The binder covered a surface of octanoyltransferase where helices, an adjoining loop and nearby strands placed leucines among acidic side chains. All structures and binding effects described here came from computation, and none was measured.

The target sequence was: MSRPDTLWLRQLGRQPYEPVWHAMQAYTDVRDSNSPDELWFLEHDAVFTQGQAGKAEHILMPGDIPIVQVDRGGQVTYHGPGQLVGYILVDLRRLGMGIRELVTAIESSIVNVLADLGIPAHPRADAPGVYVDSGAKIAQLGLRVRRGSTFHGLSLNIDMDLSVFQRINPCGHQGMVVTDIRRQSELEPLSQQELTGMLSTQLADVLGYKQCREVRGNSLPDLSEV

The starting minibinder, 93 residues long, was: GKKISMPVTEEMLDRRIGRIVRFIVKKLNEEGIDVTEEQMKELMKGQIKKWRKEIKTPRDIAPVYREFAPLDADGIKALLRKWGIDPDKYRKR

The predicted pose of the binder on its target:
Amino acid sequence: MSRPDTLWLRQLGRQPYEPVWHAMQAYTDVRDSNSPDELWFLEHDAVFTQGQAGKAEHILMPGDIPIVQVDRGGQVTYHGPGQLVGYILVDLRRLGMGIRELVTAIESSIVNVLADLGIPAHPRADAPGVYVDSGAKIAQLGLRVRRGSTFHGLSLNIDMDLSVFQRINPCGHQGMVVTDIRRQSELEPLSQQELTGMLSTQLADVLGYKQCREVRGNSLPDLSEV
Amino acid sequence: GKKISMPVTEEMLDRRIGRIVRFIVKKLNEEGIDVTEEQMKELMKGQIKKWRKEIKTPRDIAPVYREFAPLDADGIKALLRKWGIDPDKYRKR
């Protein structure tokens, strides 16, 4: 089966975590070789998510923020206001790539967007994510593969209350320093809409799609039509 | 086939320009140069017109952001002078 021409983009706005998570699972379960490949970009209400490798000892002081056990790979992380979340719903078989190649493509896309903004960044072989020159983590990655297709994806810190990350050991490492785009300049960061446009275009380019198009209505897919 | 980039709306561009103008005004005011955002927009109207013509996709915004993001007040003054704008005309004594 050949690669589709179009990578479809949904801009979902602020969303509670669980309905979108369940929609990703449903899309992945019902999709077939004719279904579109999609990016869902959004922001979540505050939530700690515990991945499949996660250990309870890395949740230090959750407070009133809910903890959700999820089927994503990796350790505990945080989503909340000011973080751009991107879910990657692609058929790896049609792309002719494995999960490691997709992770590399996502890292490169984030690095390229940050470089366009004058923020040097890099991935690390020993600790997944994207890091700025100080060593602080600015983006997180975690994916799941089911039936040859992916879900979950990336998060990019734009302008957050970073103190919330002190309530967990992200990626299982005590003392991991996090940052966001806001802290890299006194100039106000690009909006989530502006960054979504840059990042989705970059992903489409790196993954070899011919075009990236936005779905009208900015809503979750109608799964009866998949 | 050609790649299709998502276009920048006029509203998105207006917000971006406003943020840049606010940043410039803030840095100049910290140096005793007394300009308002409205005054600065008028002074920059030629440059703003160029940006409206040149910025069509979100990627087109990045060079403008990158140019301003590292600048201190001296860098901003130099950039304005390059555009024919003398910020010292508005300096308080």
């Amino acid at each position: 089966m050949s690669r589709p021409d179009t990578l479809w983009l949904r801009q979902l706005g602020r969303q509670p975590y669980e309905p979108v998570w369940h929609a990703m699972q449903a899309y992945t379960d019902v999709r077939d070789s004719n279904s579109p490949d999609e990016l869902w970009f959004l922001e979540h209400d505050a939530v700690f998510t515990q991945g499949q490798a996660g250990k309870a000892e890395h949740i230090l002081m959750p407070g009133d923020i809910p903890i959700v056990q999820v089927d994503r790979g990796g350790q505990v992380t945080y989503h909340g206001p000011g973080q751009l979340v991107g879910y990657i719903l692609v058929d790896l078989r049609r792309l002719g790539m494995g999960i490691r190649e997709l992770v590399t493509a996502i890292e490169s896309s984030i690095v390229n967007v940050l470089a366009d903004l004058g923020i040097p960044a890099h991935p690390r072989a020993d600790a997944p994510g994207v890091y700025v020159d100080s060593g602080a983590k600015i983006a997180q990655l975690g994916l799941r593969v089911r039936r040859g297709s992916t879900f979950h994806g990336l998060s990019l810190n734009i302008d957050m209350d970073l103190s919330v990350f002190q309530r967990i050991n992200p990626c299982g490492h005590q003392g991991m320093v996090v940052t966001d785009i806001r802290r890299q300049s006194e100039l106000e960061p690009l909006s989530q809409q502006e960054l979504t446009g840059m990042l989705s275009t970059q992903l489409a380019d790196v993954l070899g799609y011919k075009q990236c198009r936005e779905v009208r209505g900015n809503s979750l897919p109608d799964l009866s039509e998949v | 086939g050609k790649k299709i980039s998502m276009p920048v709306t006029e509203e998105m561009l207006d917000r971006r320009i406003g943020r840049i103008v606010r940043f410039i005004v803030k840095k100049l005011n910290e140096e005793g140069i007394d300009v308002t955002e409205e005054q600065m927009k008028e002074l920059m109207k030629g440059q703003i017109k160029k940006w409206r013509k040149e910025i069509k996709t979100p990627r087109d915004i990045a060079p403008v952001y990158r140019e301003f993001a590292p600048l201190d007040a001296d860098g901003i003054k130099a950039l304005l002078r390059k555009w024919g704008i003398d910020p010292d005309k508005y300096r308080k004594r």

Each round changed binder residues in the best design so far, called the template, and was compared with it.

Carrying histidine in place of Ser5 and tyrosine in place of Arg66, the first variant was predicted to bind far worse than the template. Ser5 had only grazed target Thr201, whereas Arg66, in helix 3, had lain against target Asp116, Leu117 and Gly118 and hydrogen-bonded to the Asp116 backbone. The variant could not be placed reliably, and the two effects could not be separated.

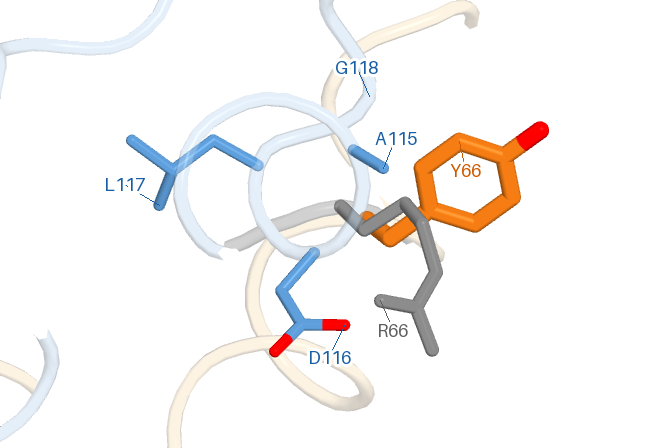
Tyrosine in place of Arg66 is shown near target Asp116 and Leu117, with the old side chain gray, the new one orange and target residues blue. Each close-up shows one of several predicted models, with close polar atoms joined by dashes; the text counts only contacts that most of the models share.

With lysine in place of Ile4, binding in round two was likely to be much poorer. This loop isoleucine had rested against target Gln211. No dependable complex emerged, but a charged side chain may have been a poor substitute for compact, nonpolar packing.

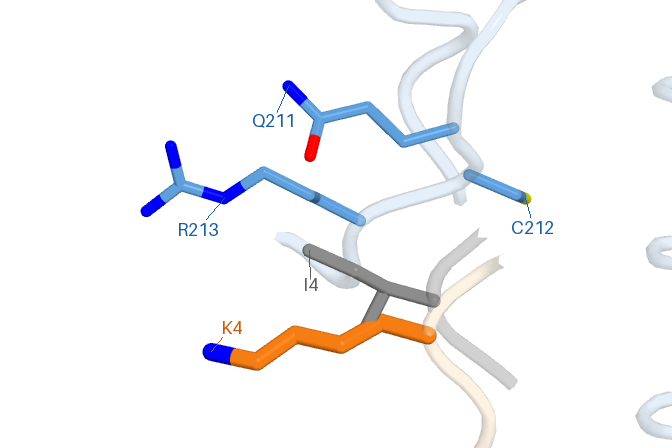
Lysine in place of Ile4 is shown beside target Gln211, Cys212 and Arg213.

As a result of threonine in place of Met6 and glutamine in place of Met12, predicted affinity fell sharply. Met6 had touched target Leu9 and Gly197, and Met12 target Gln193 and Glu194. More polar side chains may have weakened this packing, although their positions were uncertain.

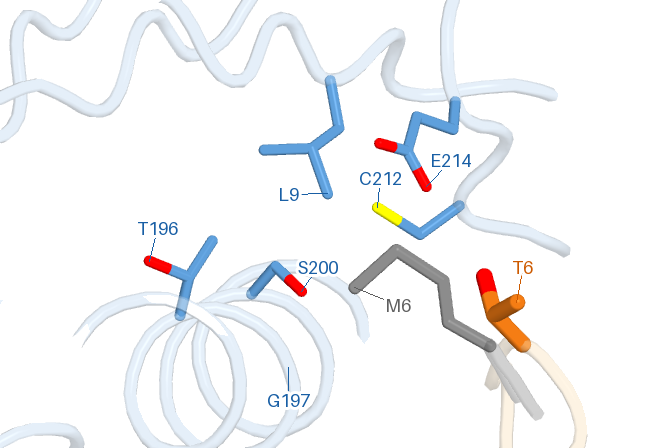
Threonine in place of Met6 is shown near target Leu9 and Gly197.

With tryptophan in place of Arg19, the interface was expected to become much weaker. From helix 1, the arginine had formed a salt bridge with target Glu188 and a hydrogen bond to the target Pro189 backbone. A bulky, neutral ring cannot supply that charge pairing, a plausible cause given that no reliable binding mode remained to inspect.

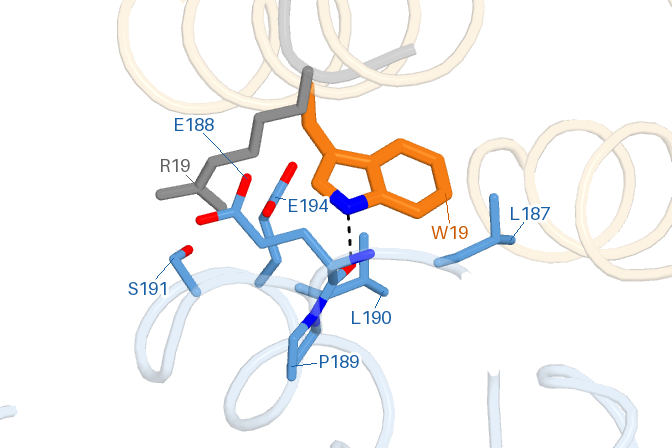
Tryptophan in place of Arg19 is shown near target Glu188 and Pro189.

Carrying isoleucine in place of Lys27 and lysine in place of Arg66, the binder of round five was predicted to bind far worse than the template. Isoleucine removed the charge that had paired with target Glu186, and lysine altered the group that had bonded to the target Asp116 backbone. The resulting arrangement was uncertain, and neither change could be singled out.

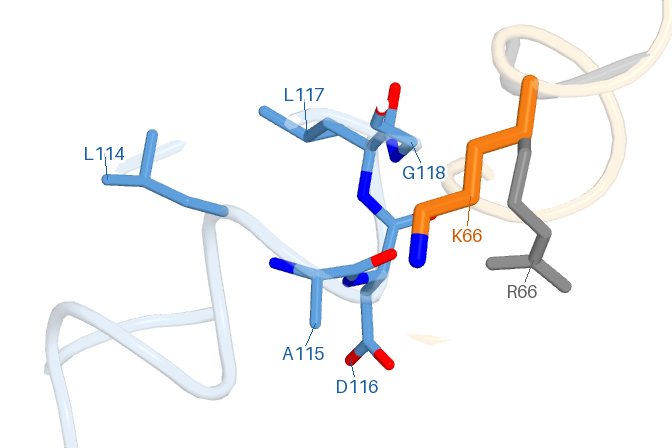
Lysine in place of Arg66 is overlaid on the template's pose, near target Asp116 and Gly118.

With phenylalanine in place of Arg16, binding was likely to be much better, and this variant became the template. Arginine had hydrogen-bonded to the backbone of target Glu188 and Pro189, paired with Glu194 and touched Leu190. Phenylalanine kept only the Leu190 contact. Binder Met6, Arg19 and Ile20 gained packing against target Thr201, Leu190 and Leu187, respectively, while Arg19 lost its salt bridge to Glu188. Nonpolar packing over the leucines apparently outweighed the lost polar bonds.

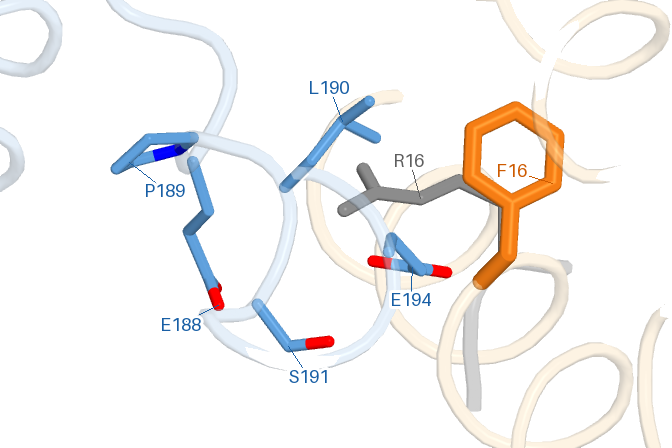
Phenylalanine in place of Arg16 is shown near target Leu190 and Glu194.

As a result of histidine in place of Met6 and alanine in place of Tyr65, computed affinity decreased greatly. Met6 had contacted target Leu9 and Thr201, and Tyr65 had covered target Leu117, Leu187, Pro189 and Leu190. Alanine was probably too small to cover that patch, but the variant had no trustworthy pose and histidine may also have contributed.

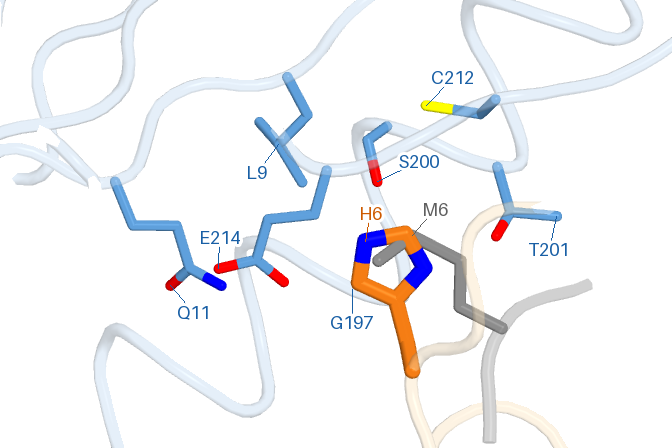
Histidine in place of Met6 is shown near target Leu9 and Thr201.

With tyrosine in place of both Met12 and Arg66, the modelled interface in round eight became much weaker. Tyr12 kept target Glu194 but lost Gln193, and Tyr66 moved its backbone hydrogen bond from target Asp116 to Ala115, leaving Leu117. Binder Arg15 and Arg59 gained salt bridges, yet Met6 parted from target Leu9 and Phe16 from target Leu190. The new charge pairs seemingly did not compensate for the lost leucine packing.

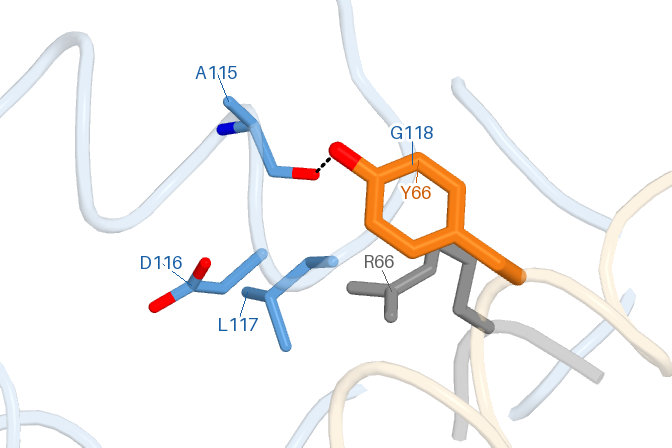
Tyrosine in place of Arg66 is shown beside target Ala115 through Gly118.

Carrying asparagine in place of Phe23, the binder was predicted to bind far worse than the template. The ring had spanned target Glu186 and Leu187, whereas asparagine reached only Leu187. Although hydrogen bonds appeared elsewhere, binder Arg66 lost target Leu117 and binder Ala69 lost target Leu187. This suggested that a large nonpolar side chain at position 23 helped seat the wider interface.

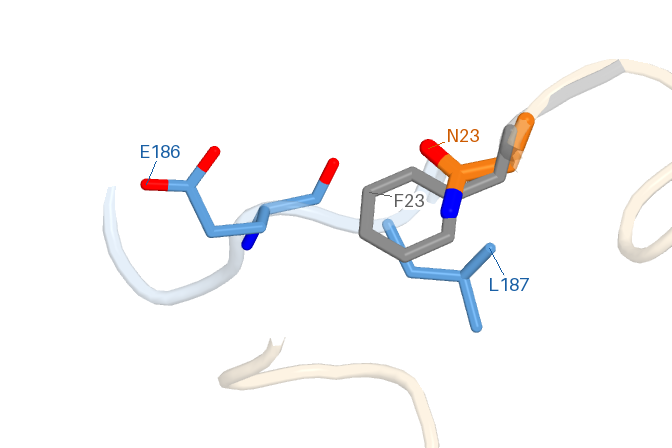
Asparagine in place of Phe23 is shown beside target Glu186 and Leu187.

With leucine in place of Ile61 and asparagine in place of Tyr65, binding was likely to be much poorer. Ile61 had met target Leu190 and Glu194, but leucine made no lasting contact, and Asn65 retained only target Leu117 from the tyrosine's patch. Binder Ile4 also lost target Ala204, Asp205 and Lys210. Reduced coverage of the leucines probably mattered, though each change's share was unknown.

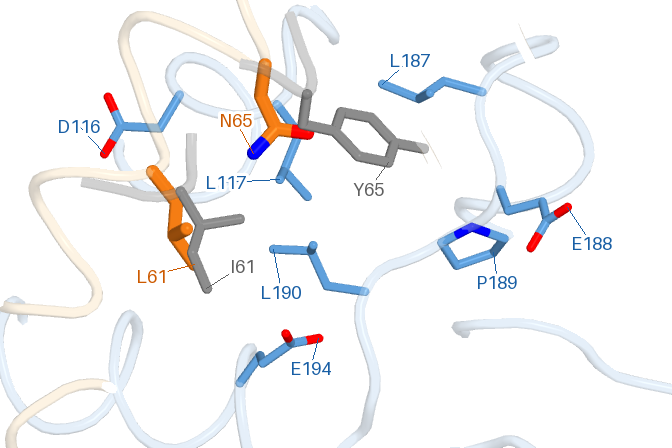
Asparagine in place of Tyr65 and leucine in place of Ile61 are shown near target Leu117, Leu187 and Leu190.

As a result of arginine in place of Met6, predicted affinity dropped steeply in round eleven. Methionine had packed against target Leu9 and Thr201, and the variant found no convincing placement. Made alone, this change suggested that the site preferred a flexible nonpolar chain to a charged one.

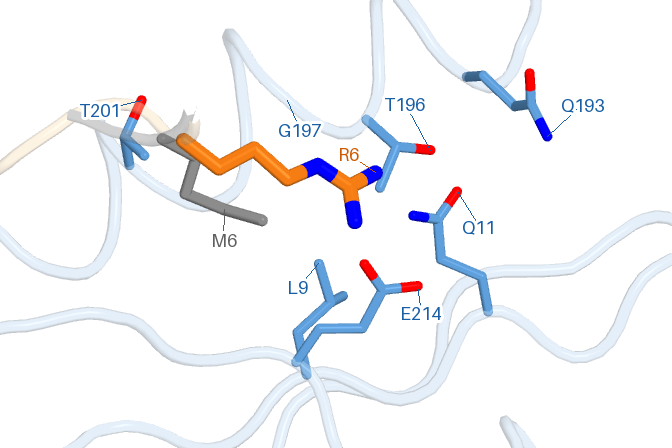
Arginine in place of Met6 is overlaid on the template's pose, near target Leu9 and Thr201.

With aspartate in place of Phe23 and valine in place of Ala69, the interface was expected to become far weaker. Both original residues had touched target Leu187, and the Ala69 backbone had hydrogen-bonded to target Ser185. Aspartate might have repelled target Glu186, or valine crowded a close approach, but the complex was too uncertain to tell.

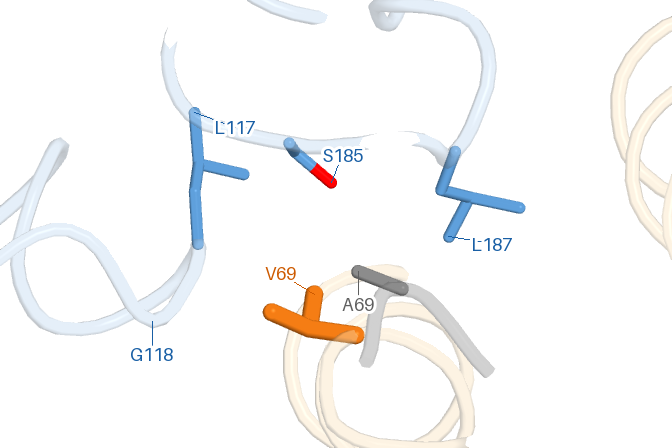
Valine in place of Ala69 is shown near target Ser185 and Leu187.

Carrying arginine in place of Met6 and isoleucine in place of Phe16, the binder was predicted to bind much worse than the template. Arg6 exchanged methionine's packing for a salt bridge with target Glu214, and Ile16 merely brushed target Leu190 and Glu194. Further salt bridges formed, while binder Ile4 lost some packing. Because Arg6 had already fared badly alone, the cost of isoleucine remained unclear.

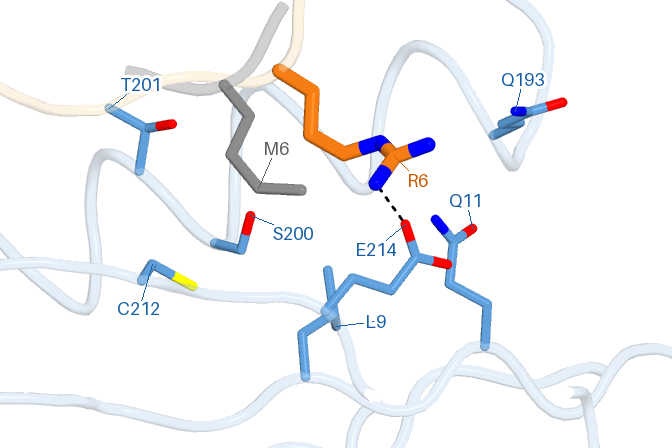
Arginine in place of Met6 is shown near target Leu9, Thr201 and Glu214.

With glutamine in place of Arg15 and lysine in place of Arg66, binding in round fourteen was likely to be better, and both changes entered the template. Position 15 gave up a hydrogen bond to target Gln193. Lys66 stayed against target Leu117 and Gly118 without bonding to the Asp116 backbone. Binder Ala62 gained target Met198, but Met6 and Arg19 lost interactions, so the contacts did not readily explain the improvement.

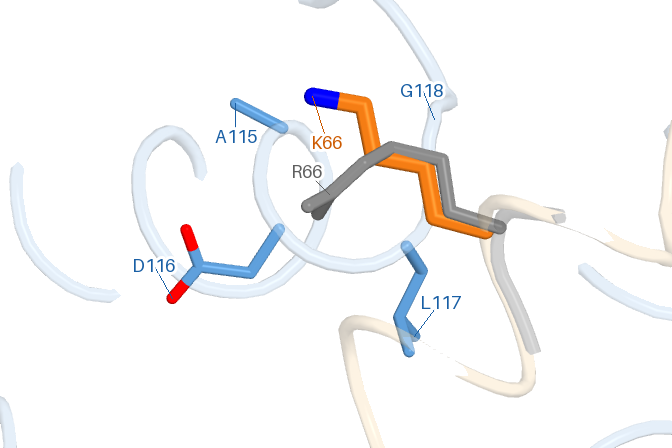
Lysine in place of Arg66 is shown beside target Asp116, Leu117 and Gly118.

As a result of arginine in place of Met6 and alanine in place of Lys27, computed affinity decreased sharply. In this template Met6 had lain against target Gln11, Gly197 and Glu214, and Lys27 had paired with target Glu186. No reliable complex was obtained, and disturbed packing, the missing salt bridge or both could have been responsible.

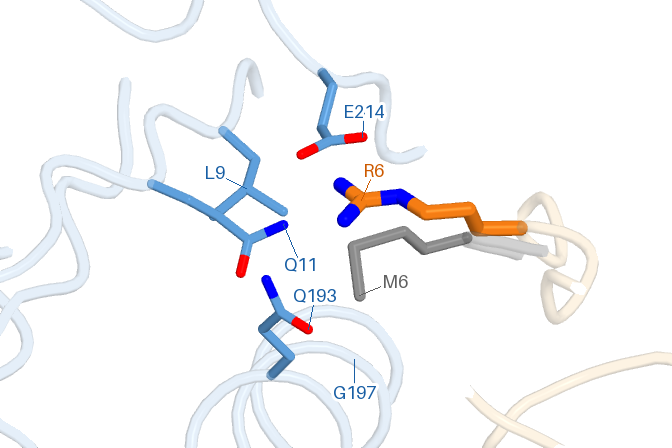
Arginine in place of Met6 is overlaid on the template's pose, near target Gln11, Gly197 and Glu214.

With isoleucine in place of Val35 and aspartate in place of Pro58, the modelled interface became stronger, and both changes were kept. Loop position 35 had no persistent target contact before or after. Pro58, in helix 3, had touched target Glu194 and Gly197, whereas aspartate met Gly197, Met198 and Thr201 and hydrogen-bonded to that threonine. Binder Arg19 also regained its bond to the target Pro189 backbone, although helix 3 lost some other packing. The added hydrogen bonds may have helped, but neither change was tested alone.

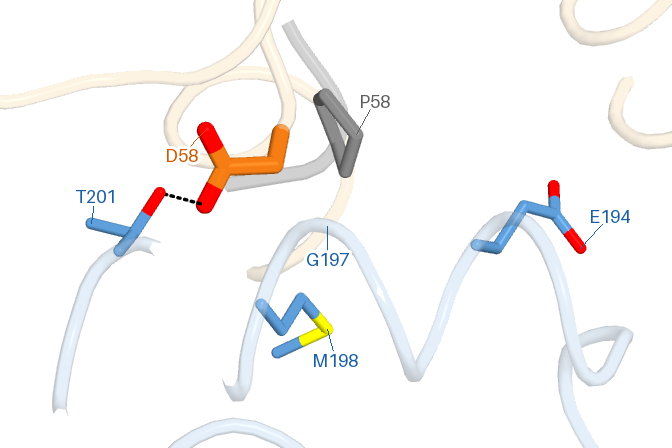
Aspartate in place of Pro58 is shown near target Gly197, Met198 and Thr201.

This variant was the best overall and was predicted to bind far better than the start. It carried Gln15, Phe16, Ile35, Asp58 and Lys66, giving the sequence: GKKISMPVTEEMLDQFIGRIVRFIVKKLNEEGIDITEEQMKELMKGQIKKWRKEIKTDRDIAPVYKEFAPLDADGIKALLRKWGIDPDKYRKR

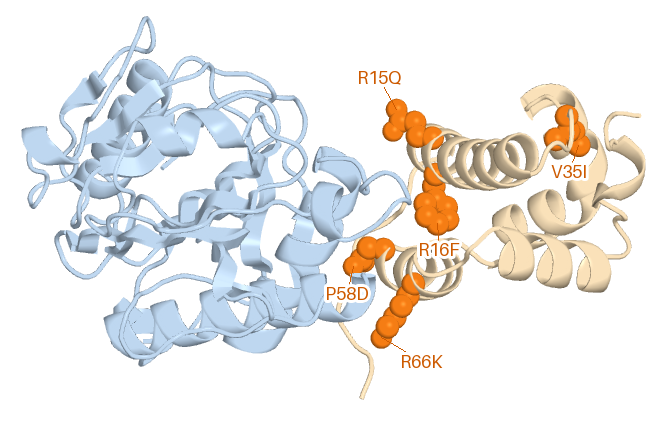
The whole final complex is shown with the target pale blue, the binder pale orange and side chains that differ from the start as orange spheres.

Overall, the predictions favored nonpolar cover over target Leu117, Leu187 and Leu190, supplied by aromatic binder residues at 16, 23 and 65, with Ile20, Ile61 and a small Ala69 alongside. They also favored retaining hydrophobic Ile4, Met6 and Met12. Around this core, binder Arg19, Arg22 and Lys27 paired with target Glu194, Glu188 and Glu186, respectively. A hydrogen-bond acceptor at 58 and lysine at 66 suited the best design, although both arrived with other changes. The predictions disfavored positive charge at 4 or 6, tryptophan at 19 and small polar residues at 23, and, in paired changes only, smaller residues at 65, uncharged ones at 27 and tyrosine at 66. Extra salt bridges did not rescue variants that had lost leucine packing.